Reading a Nanobody Interface on a Phage Head-Tail Joining Protein

The target is a phage head-tail joining protein from Pseudonocardiaceae, or possibly one domain of it. The binder is a nanobody of 124 residues.

Target sequence: MWWVVVEEQRGGGEARTWSVTETKPAGGDREHADEVARRLAFGHRPVHPASVEERKVLRVGEGYLVIATGRTGSGHFRVTLGETVAEPA

Starting nanobody: QVQLVESGGGLVQAGDSLTLSCAASGRTSSLTVVGWFRQHPGKEREFVASIFLNPGFIYYADSVKGRFTISRDDVKNMVYLQMNSLKPEDTAVYYCAATRYADGYNTPDEFEYWGQGTQVTVSS

In silico complex, binder last:
Amino acid sequence: MWWVVVEEQRGGGEARTWSVTETKPAGGDREHADEVARRLAFGHRPVHPASVEERKVLRVGEGYLVIATGRTGSGHFRVTLGETVAEPA
Amino acid sequence: QVQLVESGGGLVQAGDSLTLSCAASGRTSSLTVVGWFRQHPGKEREFVASIFLNPGFIYYADSVKGRFTISRDDVKNMVYLQMNSLKPEDTAVYYCAATRYADGYNTPDEFEYWGQGTQVTVSS
Repeated sequence: MWWVVVEEQRGGGEARTWSVTETKPAGGDREHADEVARRLAFGHRPVHPASVEERKVLRVGEGYLVIATGRTGSGHFRVTLGETVAEPA
Repeated sequence: QVQLVESGGGLVQAGDSLTLSCAASGRTSSLTVVGWFRQHPGKEREFVASIFLNPGFIYYADSVKGRFTISRDDVKNMVYLQMNSLKPEDTAVYYCAATRYADGYNTPDEFEYWGQGTQVTVSS
């Protein structure tokens, strides 16, 4: 089972934390999961900045680092792939 | 803040070709996805094609693959739908739609801005 995960800062001021903000199931097909990740890198609405005007999308390993710039400043988020690991019985 | 205007619809015969145009104006630099949807009489809007403006990912509905081509002209802020080998089943109102943010590519609810629609009628 493949998942696509978005990580970014949530909250404001001293309450800001690096968090998982999206977890999307992508089925058993790795190529489909890659496609989902690619779409999120270009289309996801980040917590910061509130309104995106520009994106710099960088391939990092098998995922993406996205630097987003807007009127409220800049922020960044990560899009990564994960495969469910079954625990031994 | 974004206006979309479709053009190029009309009445044609089965097997003919048509090109639809979508002119975008306003704050278009923030758009990420532009798509074409169509609505048959009494039906919900259905996905036809879409394009991520950067870097250019293109998607088609299965029913139009090989017959329809989406393209764009970034200088003119235009998106096109070239429709070849038209069938009576393609008769519908065609809508241009766009959005600044998207988790997907083919669901009407993902799209923030809509044109007025243009009628395409394909007679047998």

The site centers on a helical stretch of the target bearing Glu35, Arg38, Arg39, Leu40, Phe42 and Gly43. Around it lie strand residues, including Glu22, Lys24, Glu53 and Arg55, and loop residues, including His44, Arg45, Ser51 and Val52. Numbering runs sequentially along each chain and follows no antibody scheme.

All structures and binding effects described here are computed, and none has been measured at the bench. Every replacement is in the nanobody. Each design is made from and compared with the reference, the best design so far, which at first is the starting nanobody.

Design 1. What does Asp103→Glu in CDR3 do? Prediction: binding is essentially unchanged, and the reference stays. Both acids form a salt bridge with the target's Lys24 and rest against Lys24 and Leu40. The longer glutamate adds a hydrogen bond to His44, but it also remains near the like-charged Glu22, which may limit any benefit.

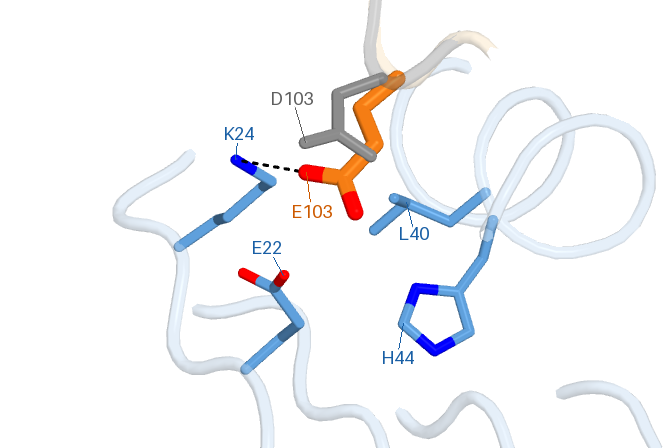
Asp103→Glu beside target Glu22, Lys24, Leu40 and His44, with the old side chain gray, the new one orange and the target's residues blue. Dashes in these pictures mark polar contacts in a single prediction; the description keeps to bonds found in a majority of the models.

Design 2. How does Tyr101→Lys in CDR3 fare? Prediction: a large loss, so it is dropped. The tyrosine lies against the target's Arg45 and Val52 and hydrogen-bonds to the Val52 backbone. With lysine, the model finds no reliable binding position. A flexible, positive chain is probably a poor substitute for a flat ring next to an arginine.

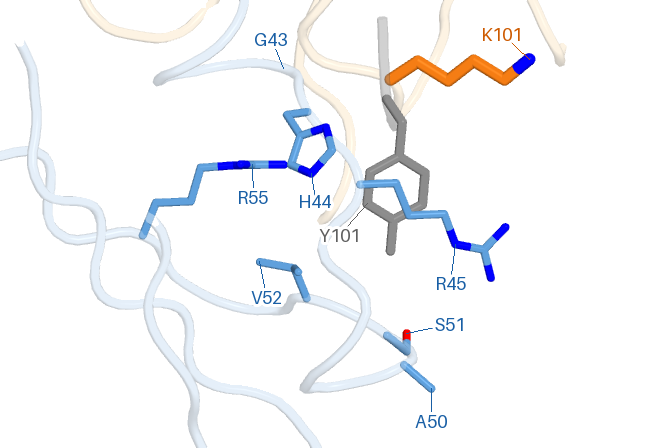
Tyr101→Lys laid onto the reference pose, with target residues including Arg45, Val52 and Arg55.

Design 3. What follows from Thr32→Leu in CDR1? Prediction: binding is greatly reduced, and threonine stays. It only grazes the target's Phe42, and the leucine variant has no dependable placement. A light contact need not mean spare room: the larger side chain may crowd the ring.

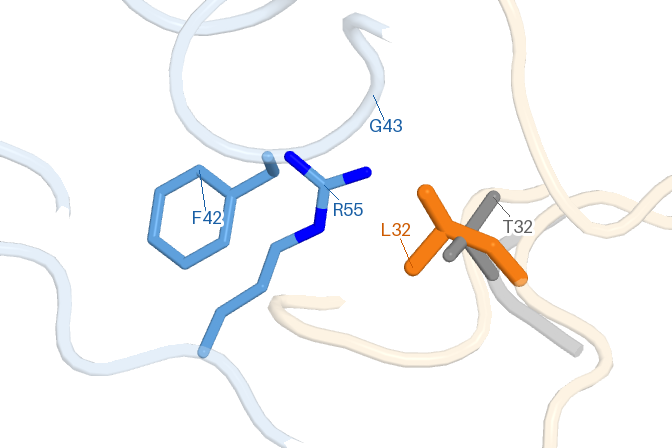
Thr32→Leu near target Phe42, Gly43 and Arg55.

Design 4. What is the effect of Tyr105→Gln in CDR3? Prediction: it is expected to hurt, and is set aside. The tyrosine rests on the target's Arg39, while the glutamine variant cannot be placed with confidence. Aromatic rings pair well with arginine's long chain and flat charged end, and an amide presumably offers less.

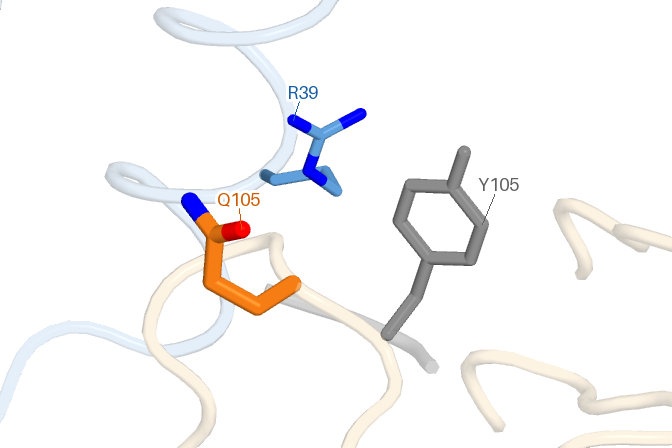
Tyr105→Gln laid onto the reference pose, beside target Arg39.

Design 5. What about Gly104→Asn, next door in CDR3? Prediction: a loss, leaving the reference as it is. Glycine makes only faint contact with the target's Arg39, and the variant's pose is uncertain. The contacts explain little here, though the loop may need glycine's small size or backbone freedom.

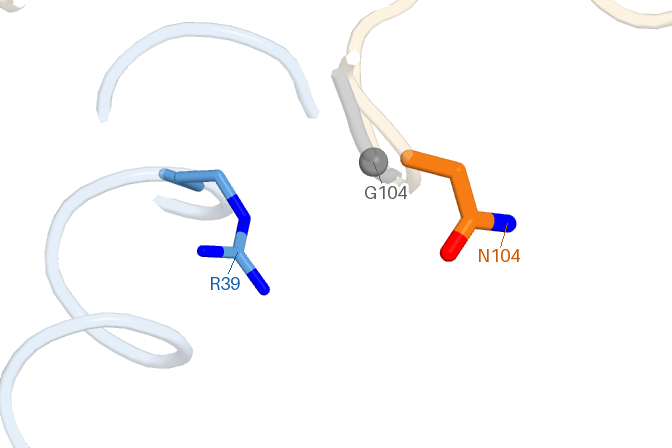
Gly104→Asn laid onto the reference pose, near target Arg39.

Design 6. How does Asn54→Arg in CDR2 compare? Prediction: binding is improved, and this becomes the reference. Asparagine merely brushes the target's Phe42, whereas arginine lies against it and hydrogen-bonds to the backbone of target Arg55. Its length and polar tip seem to suit both jobs. Elsewhere, the nanobody's Tyr59 gains a hydrogen bond to Arg39, and its Phe57 loses its packing on Phe42.

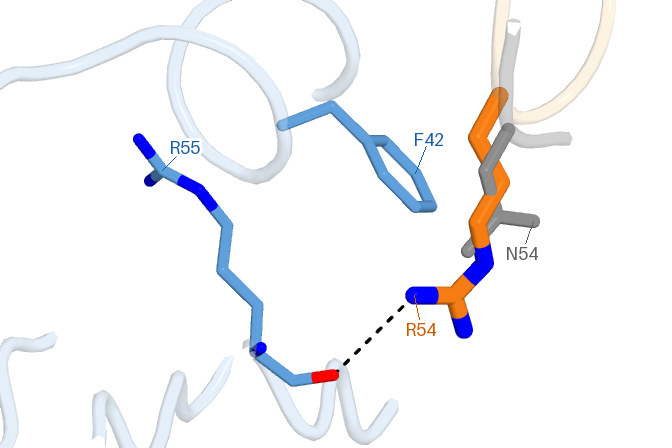
Asn54→Arg with target Phe42 and Arg55.

Design 7. What comes of Arg54→Leu + Arg100→Tyr + Tyr101→Phe, spanning CDR2 and CDR3? Prediction: the set impairs binding severely and is discarded. No trustworthy pose emerges. Leucine cannot make Arg54's hydrogen bond to the target's Arg55 backbone, and phenylalanine lacks Tyr101's hydroxyl. The nanobody's Arg100 has only marginal contact with target Ser51 and Arg55 to lose. The blame cannot be assigned to any one replacement.

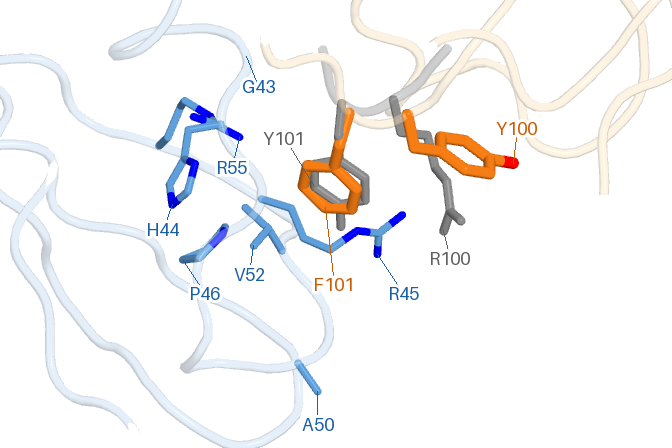
Tyr101→Phe + Arg100→Tyr with target residues including Arg45, Val52 and Arg55.

Design 8. What does Ser30→Arg in CDR1 do? Prediction: no appreciable change, so serine stays. Serine scarcely reaches the target's Val52. Arginine hydrogen-bonds to Ser51, leans on Glu53 and forms a salt bridge with it. These contacts may only repay the cost of taking charged groups out of water and fixing a flexible chain.

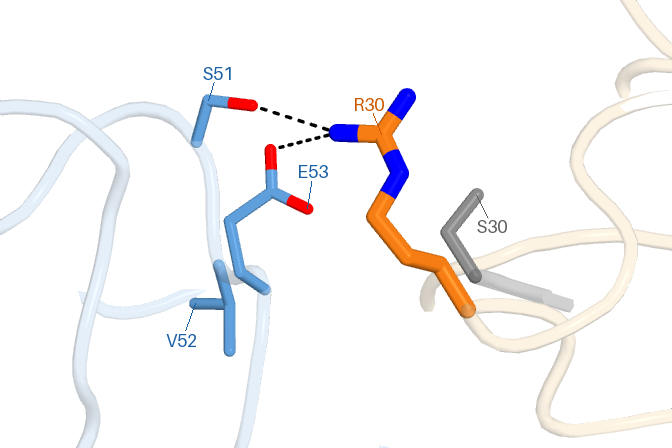
Ser30→Arg with target Ser51, Val52 and Glu53.

Design 9. How does Pro55→Ala in CDR2 fare? Prediction: a large loss, and proline is retained. Its ring sits against the target's Phe42, and the alanine variant has no convincing pose. In this reference, the loop may depend on proline's packing or its stiffness.

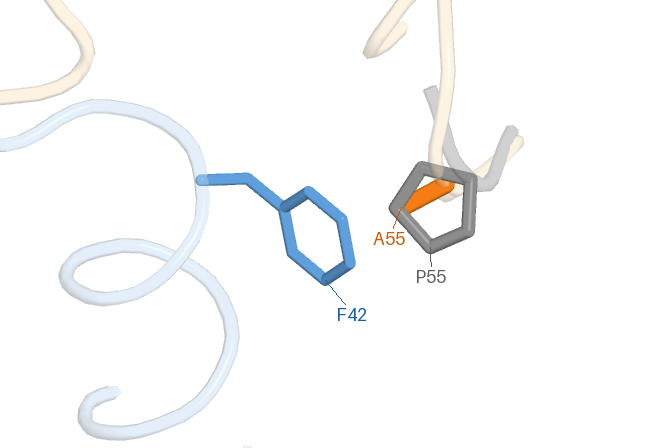
Pro55→Ala laid onto the reference pose, beside target Phe42.

Design 10. What follows from Arg100→His in CDR3? Prediction: binding is about the same, and the reference stands. Arginine skims the target's Ser51 and Arg55, while histidine makes no lasting contact. This side chain appears to contribute little directly.

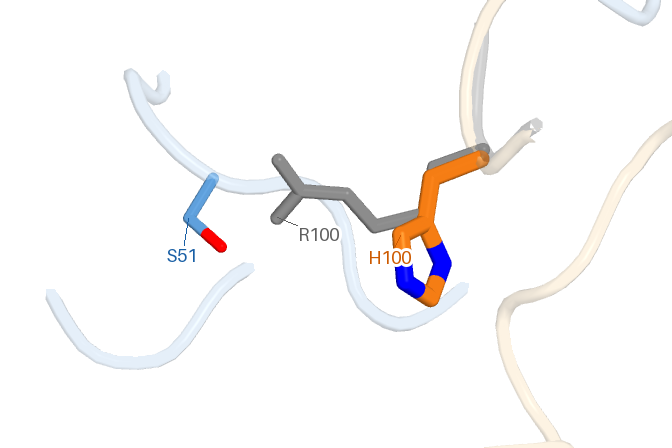
Arg100→His near target Ser51.

Design 11. What is the effect of Tyr101→Arg in CDR3? Prediction: it is expected to hurt badly, so tyrosine remains. As with lysine, the model cannot settle on a pose. Arginine has a flat end and can donate hydrogen bonds, yet it apparently cannot reproduce the ring's fit against target Arg45 and Val52. Repulsion from Arg45 could contribute in both cases.

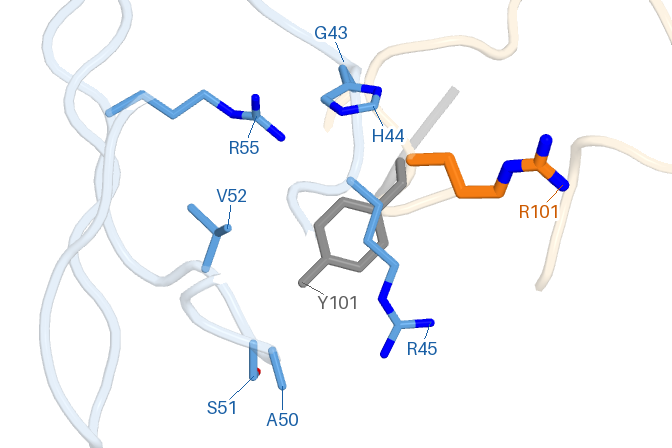
Tyr101→Arg laid onto the reference pose, with target residues including Arg45, Val52 and Arg55.

Design 12. What comes of Phe57→Trp + Arg100→Lys + Asp103→Ser, in CDR2 and CDR3? Prediction: binding is sharply reduced, and none is kept. Phe57 lies against the target's Arg38 and Arg39, whereas tryptophan lies against Arg38 and Phe42. Lys100 hydrogen-bonds to Ser51, but the nanobody's Tyr59 loses its bond to Arg39. Ser103 is uncharged and hardly reaches Lys24 or Leu40. Removing the acid beside Lys24 is a plausible cause, but it is not tested alone.

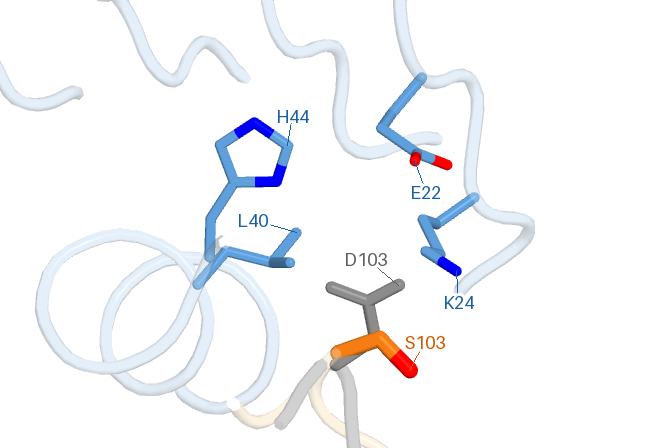
Asp103→Ser with target Glu22, Lys24, Leu40 and His44.

Design 13. How does Ser30→Arg + Phe57→Leu + Asp103→Glu, touching each CDR, compare? Prediction: a gain, and all three enter the reference. Arg30 again engages the target's Ser51 and Glu53. Leu57 keeps phenylalanine's contact with Arg38 but gives up Arg39. Glu103, still near Glu22, packs against Lys24 and Leu40, forms a salt bridge with Lys24, and hydrogen-bonds to His44 and, through backbone, to Arg39. Arg30 and Glu103 each make little difference alone in earlier designs, and Leu57 is never tried alone, so the credit belongs to the combination.

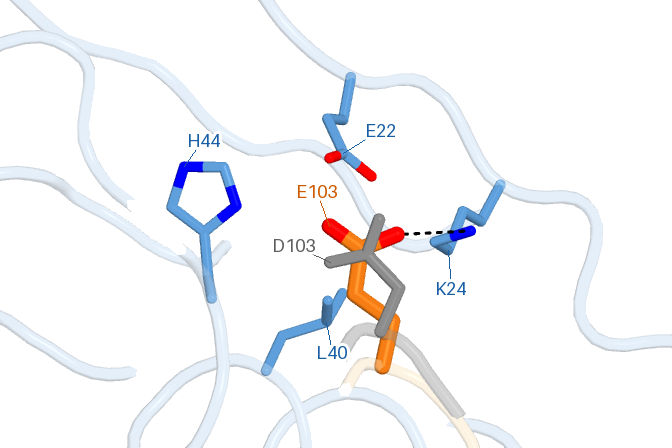
Asp103→Glu with target Glu22, Lys24, Leu40 and His44.

Design 14. What does Phe52→Trp in CDR2 do? Prediction: it improves binding and is carried forward. In the reference, phenylalanine rests only on the target's Arg39. Tryptophan extends across Arg39, Phe42 and Gly43, suggesting that the broader ring covers the helix better. The nanobody's Thr32 now presses against Phe42 too, although its Leu57 loses its packing on Arg38.

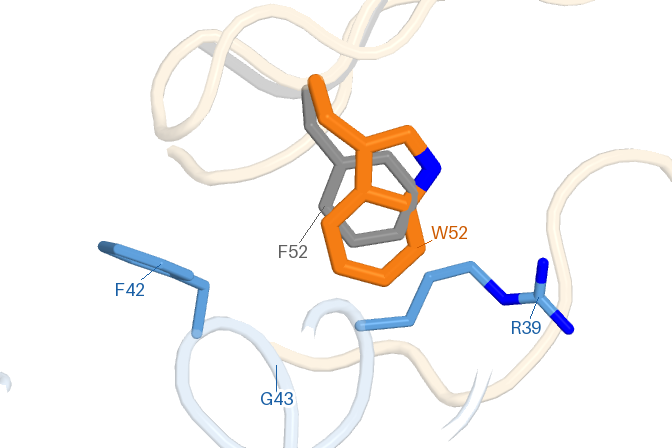
Phe52→Trp with target Arg39, Phe42 and Gly43.

Design 15. What about Thr32→Trp in CDR1? Prediction: a large loss, so threonine is kept. In this reference it sits against the target's Phe42 and hydrogen-bonds to its backbone. Tryptophan, like leucine earlier, leaves the pose unresolved. Both are bulkier and lack the hydroxyl, which suggests a tight space suited to a small polar residue.

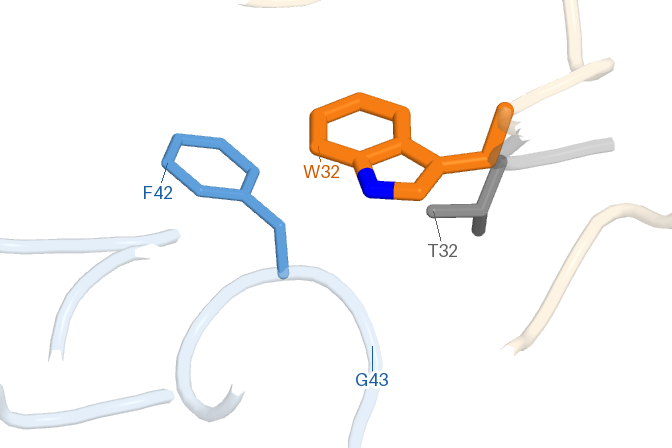
Thr32→Trp near target Phe42 and Gly43.

Design 16. How does Pro55→Ala in CDR2 fare in the current reference? Prediction: binding is improved, and alanine is adopted. Proline rests against the target's Arg38 and Phe42. Alanine keeps the Phe42 contact and gains a backbone hydrogen bond with Arg38, while the nanobody's Trp52 loses its packing on Gly43. The same replacement brings a large predicted loss in design 9, before Arg30, Trp52, Leu57 and Glu103 arrive. Those residues may hold the interface well enough to make proline's rigidity unnecessary, though the contacts do not show which matters.

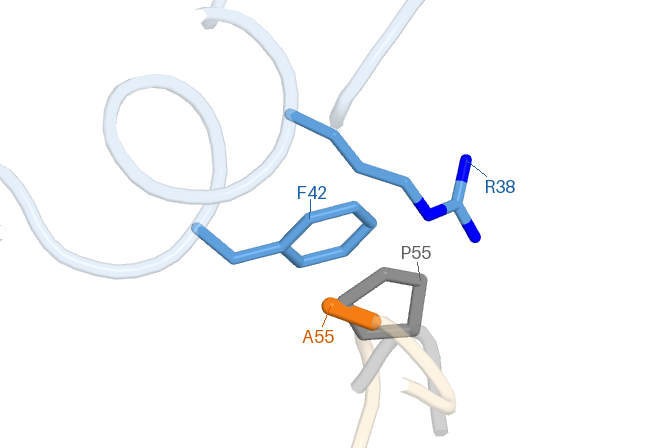
Pro55→Ala with target Arg38 and Phe42.

Design 16 is the best overall, with a confidently modelled interface and a large predicted gain over the start. It carries Ser30→Arg + Phe52→Trp + Asn54→Arg + Pro55→Ala + Phe57→Leu + Asp103→Glu.

Final nanobody: QVQLVESGGGLVQAGDSLTLSCAASGRTSRLTVVGWFRQHPGKEREFVASIWLRAGLIYYADSVKGRFTISRDDVKNMVYLQMNSLKPEDTAVYYCAATRYAEGYNTPDEFEYWGQGTQVTVSS

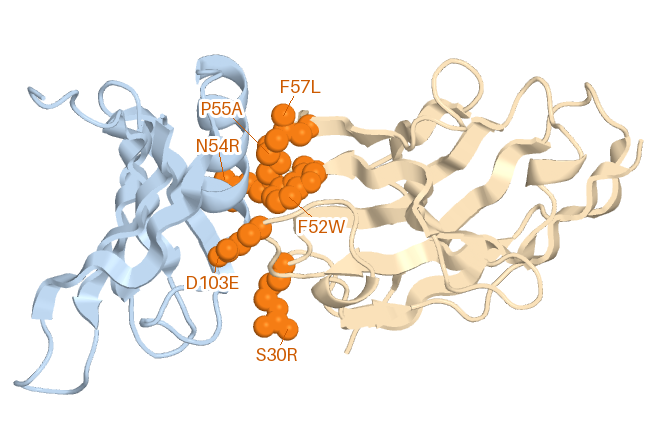
The whole final complex, with the target pale blue, the nanobody pale orange and side chains that differ from the start as orange spheres.

On this target, the predictions favor aromatic cover for exposed arginines: nanobody Trp52 and Tyr105 on target Arg39, and Tyr101 on target Arg45 and Val52. Around target Phe42, they favor a small threonine at nanobody position 32 and a long arginine at 54 that also reaches the target backbone. Alanine at 55 is favored only alongside the later replacements.

Polar contacts complete the modelled interface. Nanobody Tyr59 hydrogen-bonds to target Glu35 and Arg39, Ala102 pairs backbone to backbone with target Gly43, and an acid at 103 faces target Lys24. Arg30, Leu57 and Glu103 are supported as a group, while position 100 tolerates histidine.

The predictions argue against bulk at nanobody position 32, positive side chains at 101, and amides in place of Gly104 or Tyr105. They also suggest judging each replacement in its own sequence context, since an added contact does not always bring a predicted gain.